Replacing residues in a nanobody against the mannose-6-phosphate receptor

The target is an MRH domain of the human cation-independent mannose-6-phosphate receptor: DDCQVTNPSTGHLFDLSSLSGRAGFTAAYSEKGLVYMSICGENENCPPGVGACFGQTRISVGKANKRLRYVDQVLQLVYKDGSPCPSKSGLSYKSVISFVCRPEARPTNRPMLISLDKQTCTLFFSWHTPLACEQ

The starting binder is a nanobody: EVQLVESGGGLVQPGGSLTLSCAASGFTFSDYYMAWYRQAPGKKRELVAGITSSGSTYYMDSVKGRFTISRDNAKNSVYLQMNSLRAEDTAVYYCAAFDEDDLDTNVYWGQGTLVTVSS

This is the structural model for those sequences.
């Protein structure tokens, strides 16, 4: 658990540790709302141990971890065990961050919230980065 | 118009207990997520406990087993029972209410009630 994972088919090592840091990033949640997020670690704007949270309420949308995964040719980080989800009793929020190869991406690139699925209480983010590329 | 009025704060010795109350008006109380936050001097405000409209609860790790949040929809009130109080629980405690469909856009806050835990 070191913010790295190897593509078993090619042997390529993906390493996202350069994106880590407590200062983290923001993603727009709505016209007025934000999600604070850190990659492979907790965010300084969120409660202790939390990797992503709503900006105003600080409600957790997942606990931080360094367990980068390569699943179905998609590079992903999943933060589980967030706050209880009001839209679905018995579930807690989780966040799925997918990293997509973009060789030309700029340093100002940031995660984008794609959707919030209220049935699974999952926030899906996409991040376009050269770090997700094998070349 | 929305109002949230906290009460029940005060001075208490370590190991003691207090019950905080928050009376709400101006919205359909039974539809809202209700929460308690606290802020000690020089510290960031932190979420202490929350309770969904359906009764699911959240507690920050340092208060689990000591604090209990509850709601009474007939009285439009939310409560925080605080037991086994410690010096680090000293803070101004705030009641908050927010729409469960958008947890980050329309948050209502009370005025706060001071809890001091000191020998």
């Amino acid at each position: 658990d070191d913010c790295q994972v190897t593509n078993p088919s090619t042997g390529h090592l993906f390493d996202l540790s350069s994106l880590s840091g407590r200062a983290g990033f923001t993603a727009a949640y709505s016209e007025k709302g934000l999600v604070y997020m850190s990659i492979c670690g907790e965010n300084e704007n969120c409660p202790p141990g939390v990797g992503a949270c709503f900006g105003q309420t600080r409600i957790s949308v997942g606990k931080a971890n360094k367990r980068l995964r390569y699943v179905d040719q998609v590079l992903q980080l999943v933060y589980k065990d967030g706050s209880p989800c009001p839209s679905k009793s018995g579930l807690s929020y989780k966040s799925v961050i997918s990293f997509v190869c973009r060789p030309e991406a700029r340093p100002t690139n940031r995660p984008m919230l794609i959707s919030l699925d209220k049935q699974t209480c999952t926030l899906f983010f996409s991040w376009h980065t050269p770090l997700a590329c094998e070349q | 118009e929305v109002q949230l009025v906290e009460s029940g704060g005060g001075l208490v010795q370590p190991g003691g207990s207090l019950t905080l109350s928050c009376a709400a008006s101006g919205f359909t109380f039974s539809d809202y997520y209700m929460a308690w936050y606290r802020q000690a001097p020089g510290k960031k405000r932190e979420l202490v406990a929350g309770i969904t409209s359906s009764g699911s609860t959240y507690y920050m790790d340092s208060v689990k087993g000591r604090f209990t949040i509850s709601r009474d929809n007939a009285k439009n009130s939310v409560y925080l029972q605080m037991n086994s109080l410690r010096a680090e629980d000293t803070a101004v405690y705030y009641c908050a209410a927010f729409d469960e469909d958008d947890l980050d856009t329309n948050v209502y806050w009370g005025q706060g009630t001071l809890v001091t835990v000191s020998s």

At the site, binder Y33, Y37, L47 and F98 gather around target T57 and I59. CDR2 meets target P84 and P86, while CDR3 reaches target F54 and the backbone that follows it. Numbering is sequential along each chain, with no antibody scheme. All structures and binding effects here are computed, not measured. Replacements are always in the binder and are made on the baseline, the best design so far.

Problem. Give me a call on T52→I: keep, cut, or indifferent?

Solution. Keep; predicted binding improves, and this becomes the baseline. In CDR2, both side chains rest against target P86, and binder Y58 loses contact with target P84. Nonpolar isoleucine plausibly suits the proline ring better than threonine does.

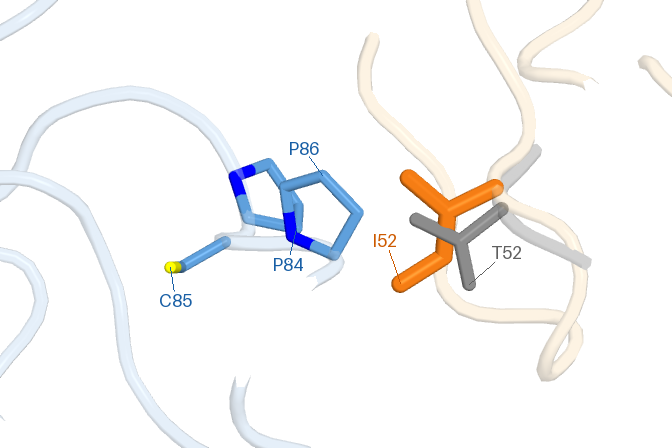
T52→I beside target P84, C85 and P86, with the old side chain gray, the new one orange and target residues blue. The close-ups each come from a single predicted structure, whose polar contacts are dashed; only those that persist from model to model count as bonds in the text.

Problem. Should Y33→M, I52→D and F98→T together be avoided?

Solution. Not necessarily; the prediction is neutral, and the baseline stays. In CDR1, M33 still meets target I59, which the shorter T98 in CDR3 no longer reaches. Binder D52 keeps target P86 and adds a hydrogen bond to the S87 backbone. New polar contacts may offset lost packing.

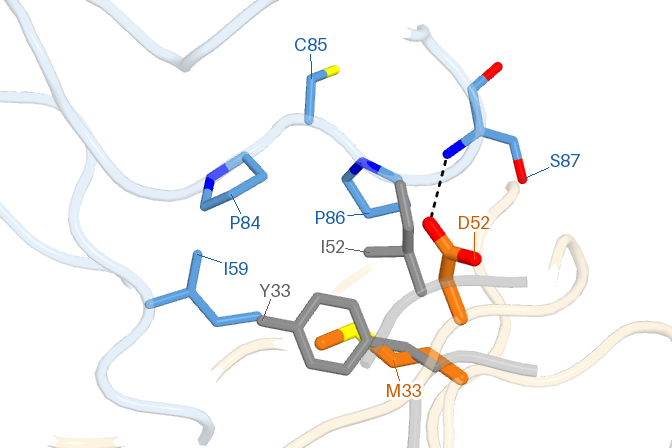
I52→D and Y33→M near target I59, P86 and S87.

Problem. If S56→W and D102→Y were adopted, would they be worth keeping?

Solution. No, predicted binding declines. In CDR2, W56 retains serine's contact with target P84 and spreads onto G90, L91 and S92. CDR3 position 102 stays peripheral, grazing target K32 instead of Y29. The added contacts do not explain the decline.

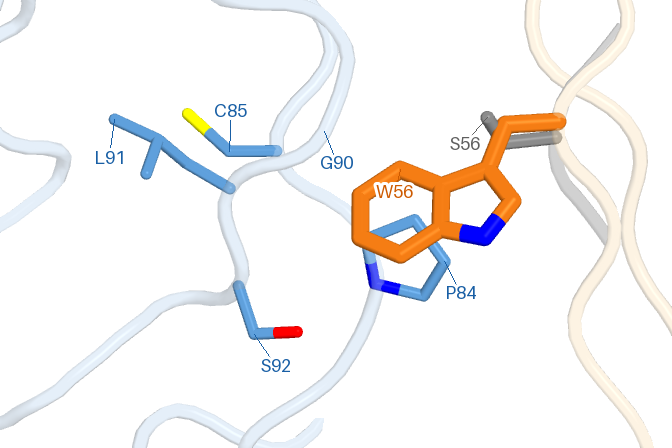
S56→W near target P84, G90, L91 and S92.

Problem. Is the design with E100→M, D102→V and D104→H predicted to bind worse than the baseline?

Solution. Yes, worse. In CDR3, M100 keeps target P86, and V102 gains target F54 and Y93. However, H104 has no stable contact, whereas aspartate hydrogen-bonds to the target backbone at G55, Q56 and T57. Losing that network is a likely cause, though no replacement is isolated.

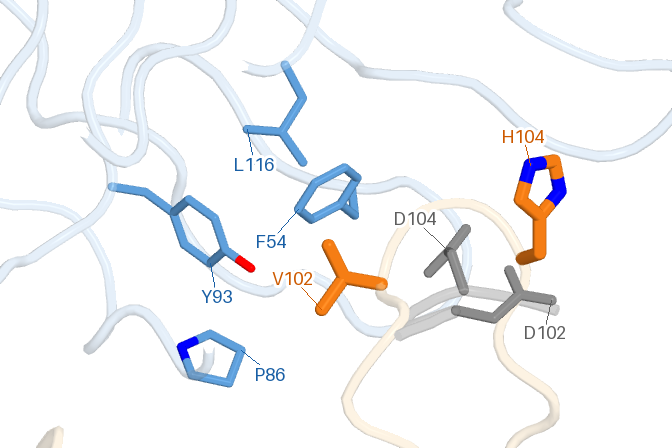
D104→H and D102→V near target F54, P86 and Y93, with the old binder laid onto the new pose.

Problem. Indicate whether L103→F with D104→Y raises, lowers, or preserves predicted binding.

Solution. The pair preserves it, so the baseline stays. Binder Y104 trades aspartate's backbone bonds for packing against target F54, T57 and I59 and a hydrogen bond to Y93. Binder F103 leaves target P86 and reaches L116 and K118. Aromatic packing can apparently substitute for the polar network.

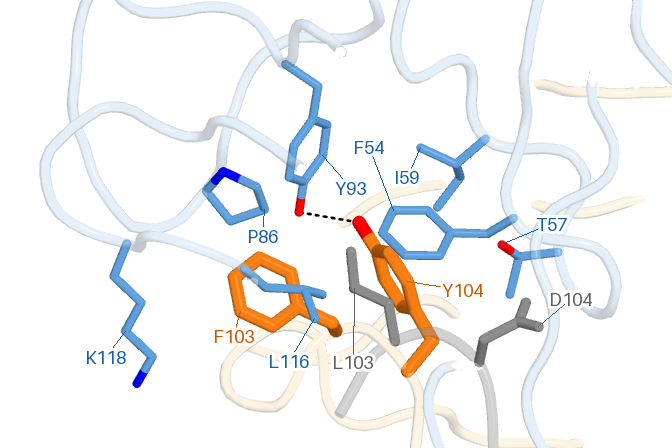
D104→Y and L103→F among target F54, T57, I59, Y93 and L116.

Problem. Evaluate Y33→L, I52→W and D101→E together against the baseline.

Solution. The design probably underperforms by a wide margin. In the baseline, binder Y33 meets target I59, binder I52 meets target P86, and CDR3's D101 is peripheral. The new complex cannot be modelled reliably, so crowding by tryptophan is only a guess.

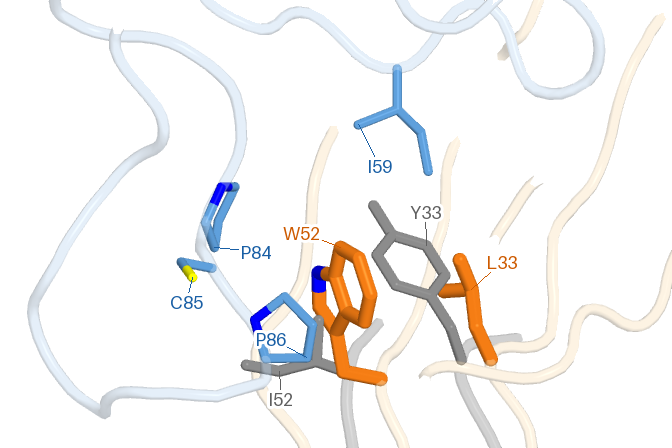
I52→W and Y33→L with target I59, P84, C85 and P86.

Problem. Keep, cut, or indifferent: what is the call on F98→L with L103→Y?

Solution. Cut; predicted binding worsens. Binder L98 retains target T57 and I59, while Y103 keeps leucine's partners and adds a hydrogen bond to target Y93. Neighboring D104, however, loses target F54 and its backbone bonds to G55 and Q56, suggesting a costly shift in CDR3.

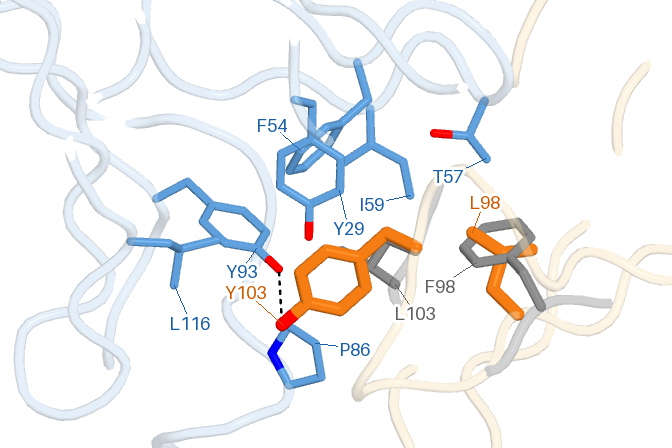
L103→Y and F98→L among target F54, T57, I59, P86 and Y93.

Problem. Should L103→F alone be avoided?

Solution. Yes, modelled binding drops. Phenylalanine keeps target F54 and P86 and gains I59 and a backbone hydrogen bond with Y29, but loses Y93. The ring may fit less comfortably than leucine. Since the same replacement is neutral alongside D104→Y, that tyrosine appears to compensate.

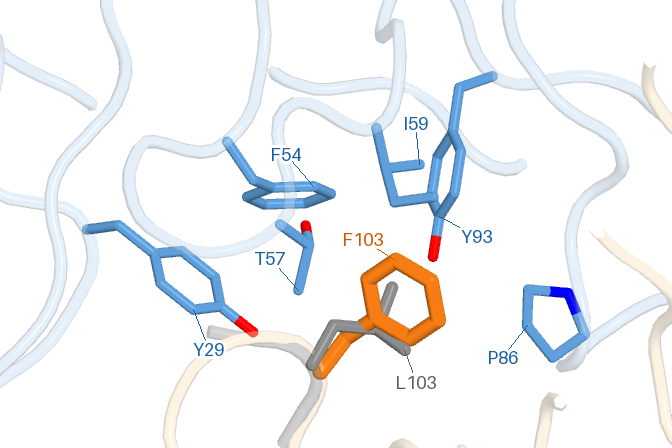
L103→F among target Y29, F54, I59, P86 and Y93.

Problem. If I52→T, F98→A and T105→S were adopted, would they be worth keeping?

Solution. Yes, predicted binding improves, and all three enter the baseline. Binder T52 still meets target P86. In CDR3, A98 gives up target I59 and only grazes T57, which binder V107 now contacts. Binder S105 exchanges packing against target K32 for a hydrogen bond to S30. Position 52 simply returns to its starting residue, so the gain points to the smaller CDR3 pair, which may let the loop settle.

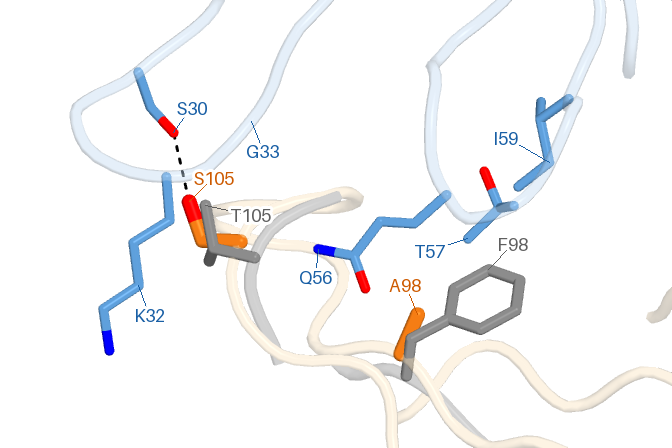
T105→S and F98→A near target S30, K32, T57 and I59.

Problem. Is the design with S54→Q and S56→W expected to bind worse than the baseline?

Solution. Yes, far worse. In CDR2, position 54 loses its faint contact with target S89. Binder W56 leaves target P84, meeting G90 and hydrogen-bonding to S89 instead. Both designs containing W56 fall behind, hinting that bulk is unwelcome there, although neither tests it alone.

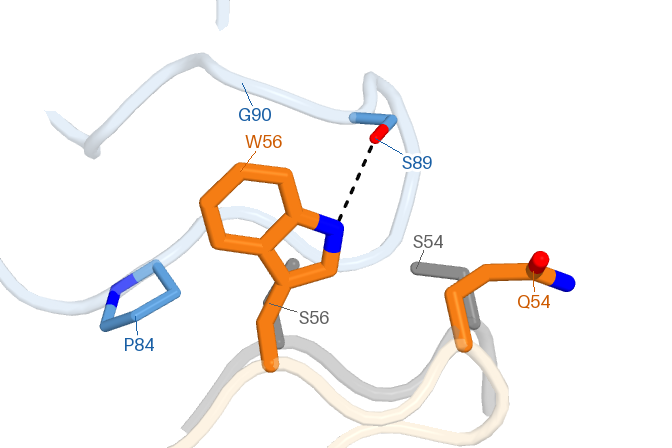
S56→W and S54→Q near target P84, S89 and G90.

Problem. Indicate whether Y58→F with D101→Y raises, lowers, or preserves predicted binding.

Solution. The pair lowers it sharply, leaving no dependable model of the complex. In the baseline, CDR2's Y58 only brushes target P47, S83 and P84, and CDR3's D101 brushes target Y29 and K118. A hydroxyl and a negative charge disappear, but such light contacts do not explain the loss.

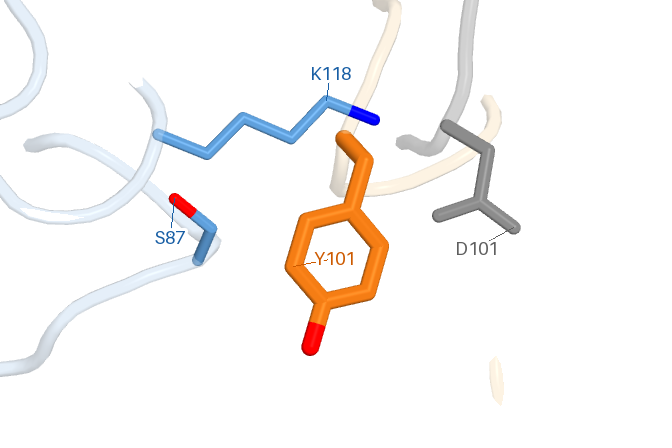
D101→Y with target S87 and K118.

Problem. Evaluate S56→F, D104→Q and N106→Q together against the baseline.

Solution. The design probably falls far short, and its placement is uncertain. In the baseline, binder S56 meets target P84, CDR3's N106 grazes target K32, and binder D104 bonds to the target backbone from G55 to T57. Longer, uncharged glutamine may not reproduce those bonds, but any of the replacements could contribute.

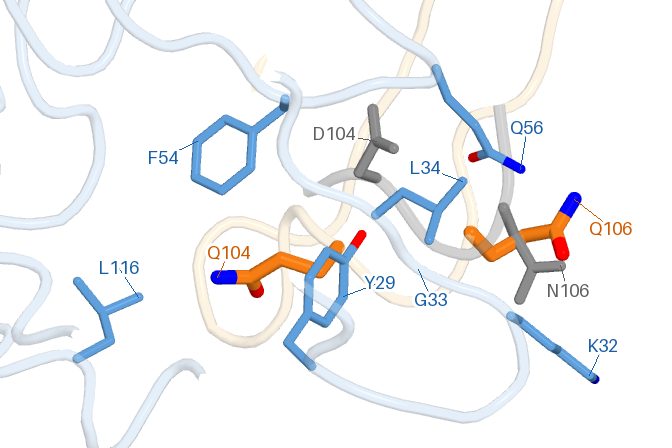
D104→Q and N106→Q with target Y29, K32, F54 and Q56.

Problem. Give me a call on T52→Y, S54→N and L103→I: keep, cut, or indifferent?

Solution. Indifferent; predicted binding is flat, and the baseline stays. Binder Y52 and N54 gain hydrogen bonds to the target backbone at P84 and P86, respectively. Binder I103 keeps target F54 and I59 but loses Y93, and binder S56 leaves target P84. Gains and losses may cancel.

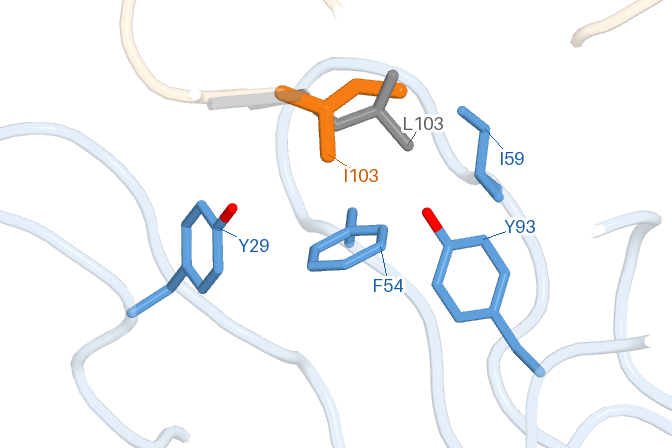
L103→I among target Y29, F54, I59 and Y93.

Problem. Should T52→I with D104→Y be avoided?

Solution. No, the pair slightly boosts predicted binding and joins the baseline. Binder I52 spans target P84 as well as P86. Binder Y104 again gives up backbone bonds to lie against target F54, T57, I59 and Y93, hydrogen-bonding to the last. Tyrosine plausibly suits this largely nonpolar patch, offering a ring for packing and a hydroxyl for bonding, but the small gain belongs to the pair.

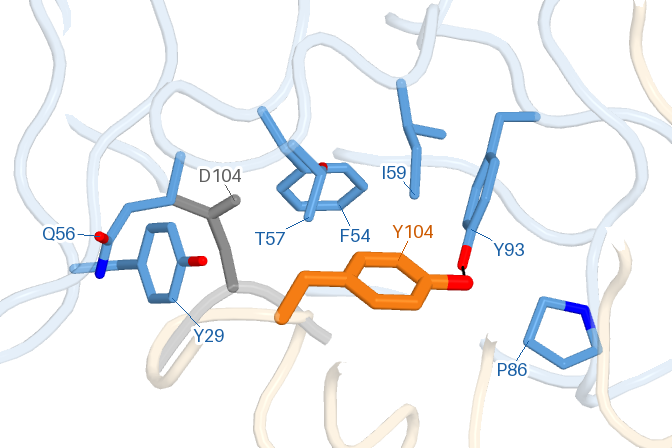
D104→Y among target F54, Q56, T57, I59 and Y93.

Problem. If I52→T, Y104→D and N106→E were adopted, would they be worth keeping?

Solution. No, predicted binding declines steeply, and the binder cannot be placed reliably. The first two replacements restore the previous baseline, which is only slightly behind, so N106→E is implicated. Asparagine's faint contacts with target K32 and Q56 do not explain this; it may help shape CDR3.

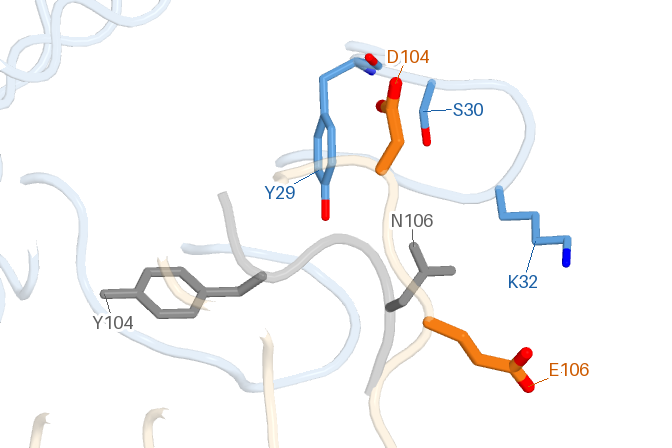
Y104→D and N106→E near target Y29, S30 and K32, with the old binder laid onto the new pose.

Problem. Is the design with Y104→D and N106→G predicted to bind worse than the baseline?

Solution. Yes, far worse, with no trustworthy arrangement of the complex. The ring lying against target F54 and Y93 is gone, yet aspartate serves at binder position 104 in earlier baselines. Suspicion therefore falls on N106→G, again consistent with a structural role for asparagine.

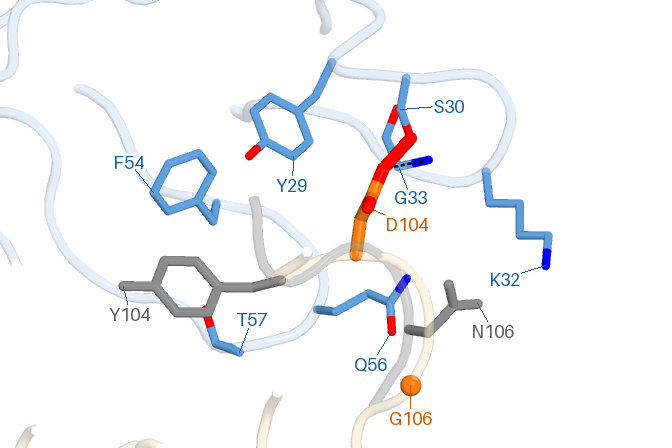
Y104→D and N106→G with target Y29, K32, F54, Q56 and T57.

Problem. Indicate whether combining I52→T, S56→G and S105→G raises, lowers, or preserves predicted binding.

Solution. It lowers it greatly, and the new contacts cannot be assigned. In the baseline, binder I52 and S56 cover the target's P84 and P86 region, while binder S105 rests against target Y29 and bonds through its backbone to Q56. Glycines may loosen both CDRs, though no single cause is isolated.

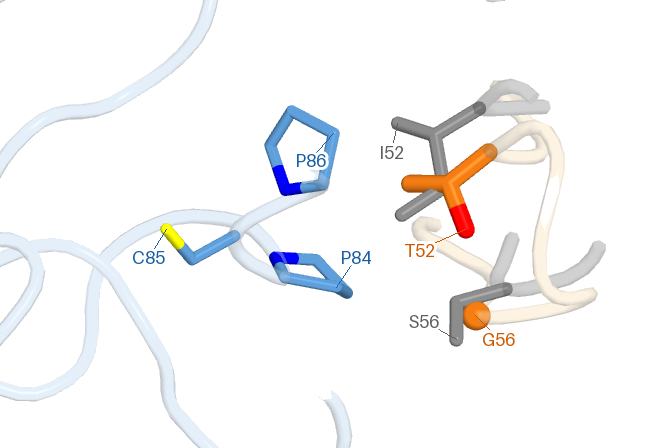
I52→T and S56→G with target P84, C85 and P86.

The best design overall carries T52→I, F98→A, D104→Y and T105→S: EVQLVESGGGLVQPGGSLTLSCAASGFTFSDYYMAWYRQAPGKKRELVAGIISSGSTYYMDSVKGRFTISRDNAKNSVYLQMNSLRAEDTAVYYCAAADEDDLYSNVYWGQGTLVTVSS

It is predicted to bind far better than the start, with moderate confidence in its modelled interface.

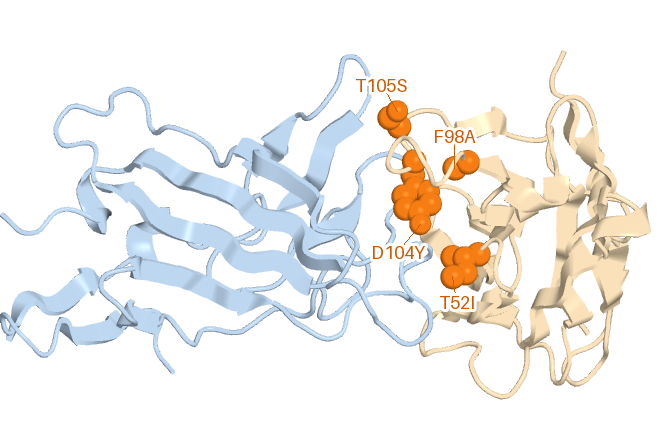
The whole final complex, with the target pale blue, the binder pale orange and side chains that differ from the start as orange spheres.

The predictions favor a binder whose CDR3 covers the patch around target F54, T57, I59 and Y93, supported by binder Y33 and framework Y37. Binder position 104 works as aspartate bonding to the target backbone or as tyrosine lying on the patch; histidine and glutamine appear only in losing designs. At binder position 103, leucine is preferred to an aromatic ring, and small A98 and S105 are favored as a pair. In CDR2, isoleucine at 52 suits the target's prolines, with serine retained at 56.

The predictions argue against replacing binder N106, despite its slight contact. With less certainty, because the changes come in groups, they also disfavor aromatics or glycine at binder position 56, Y58→F with D101→Y, and the combination of Y33→L, I52→W and D101→E.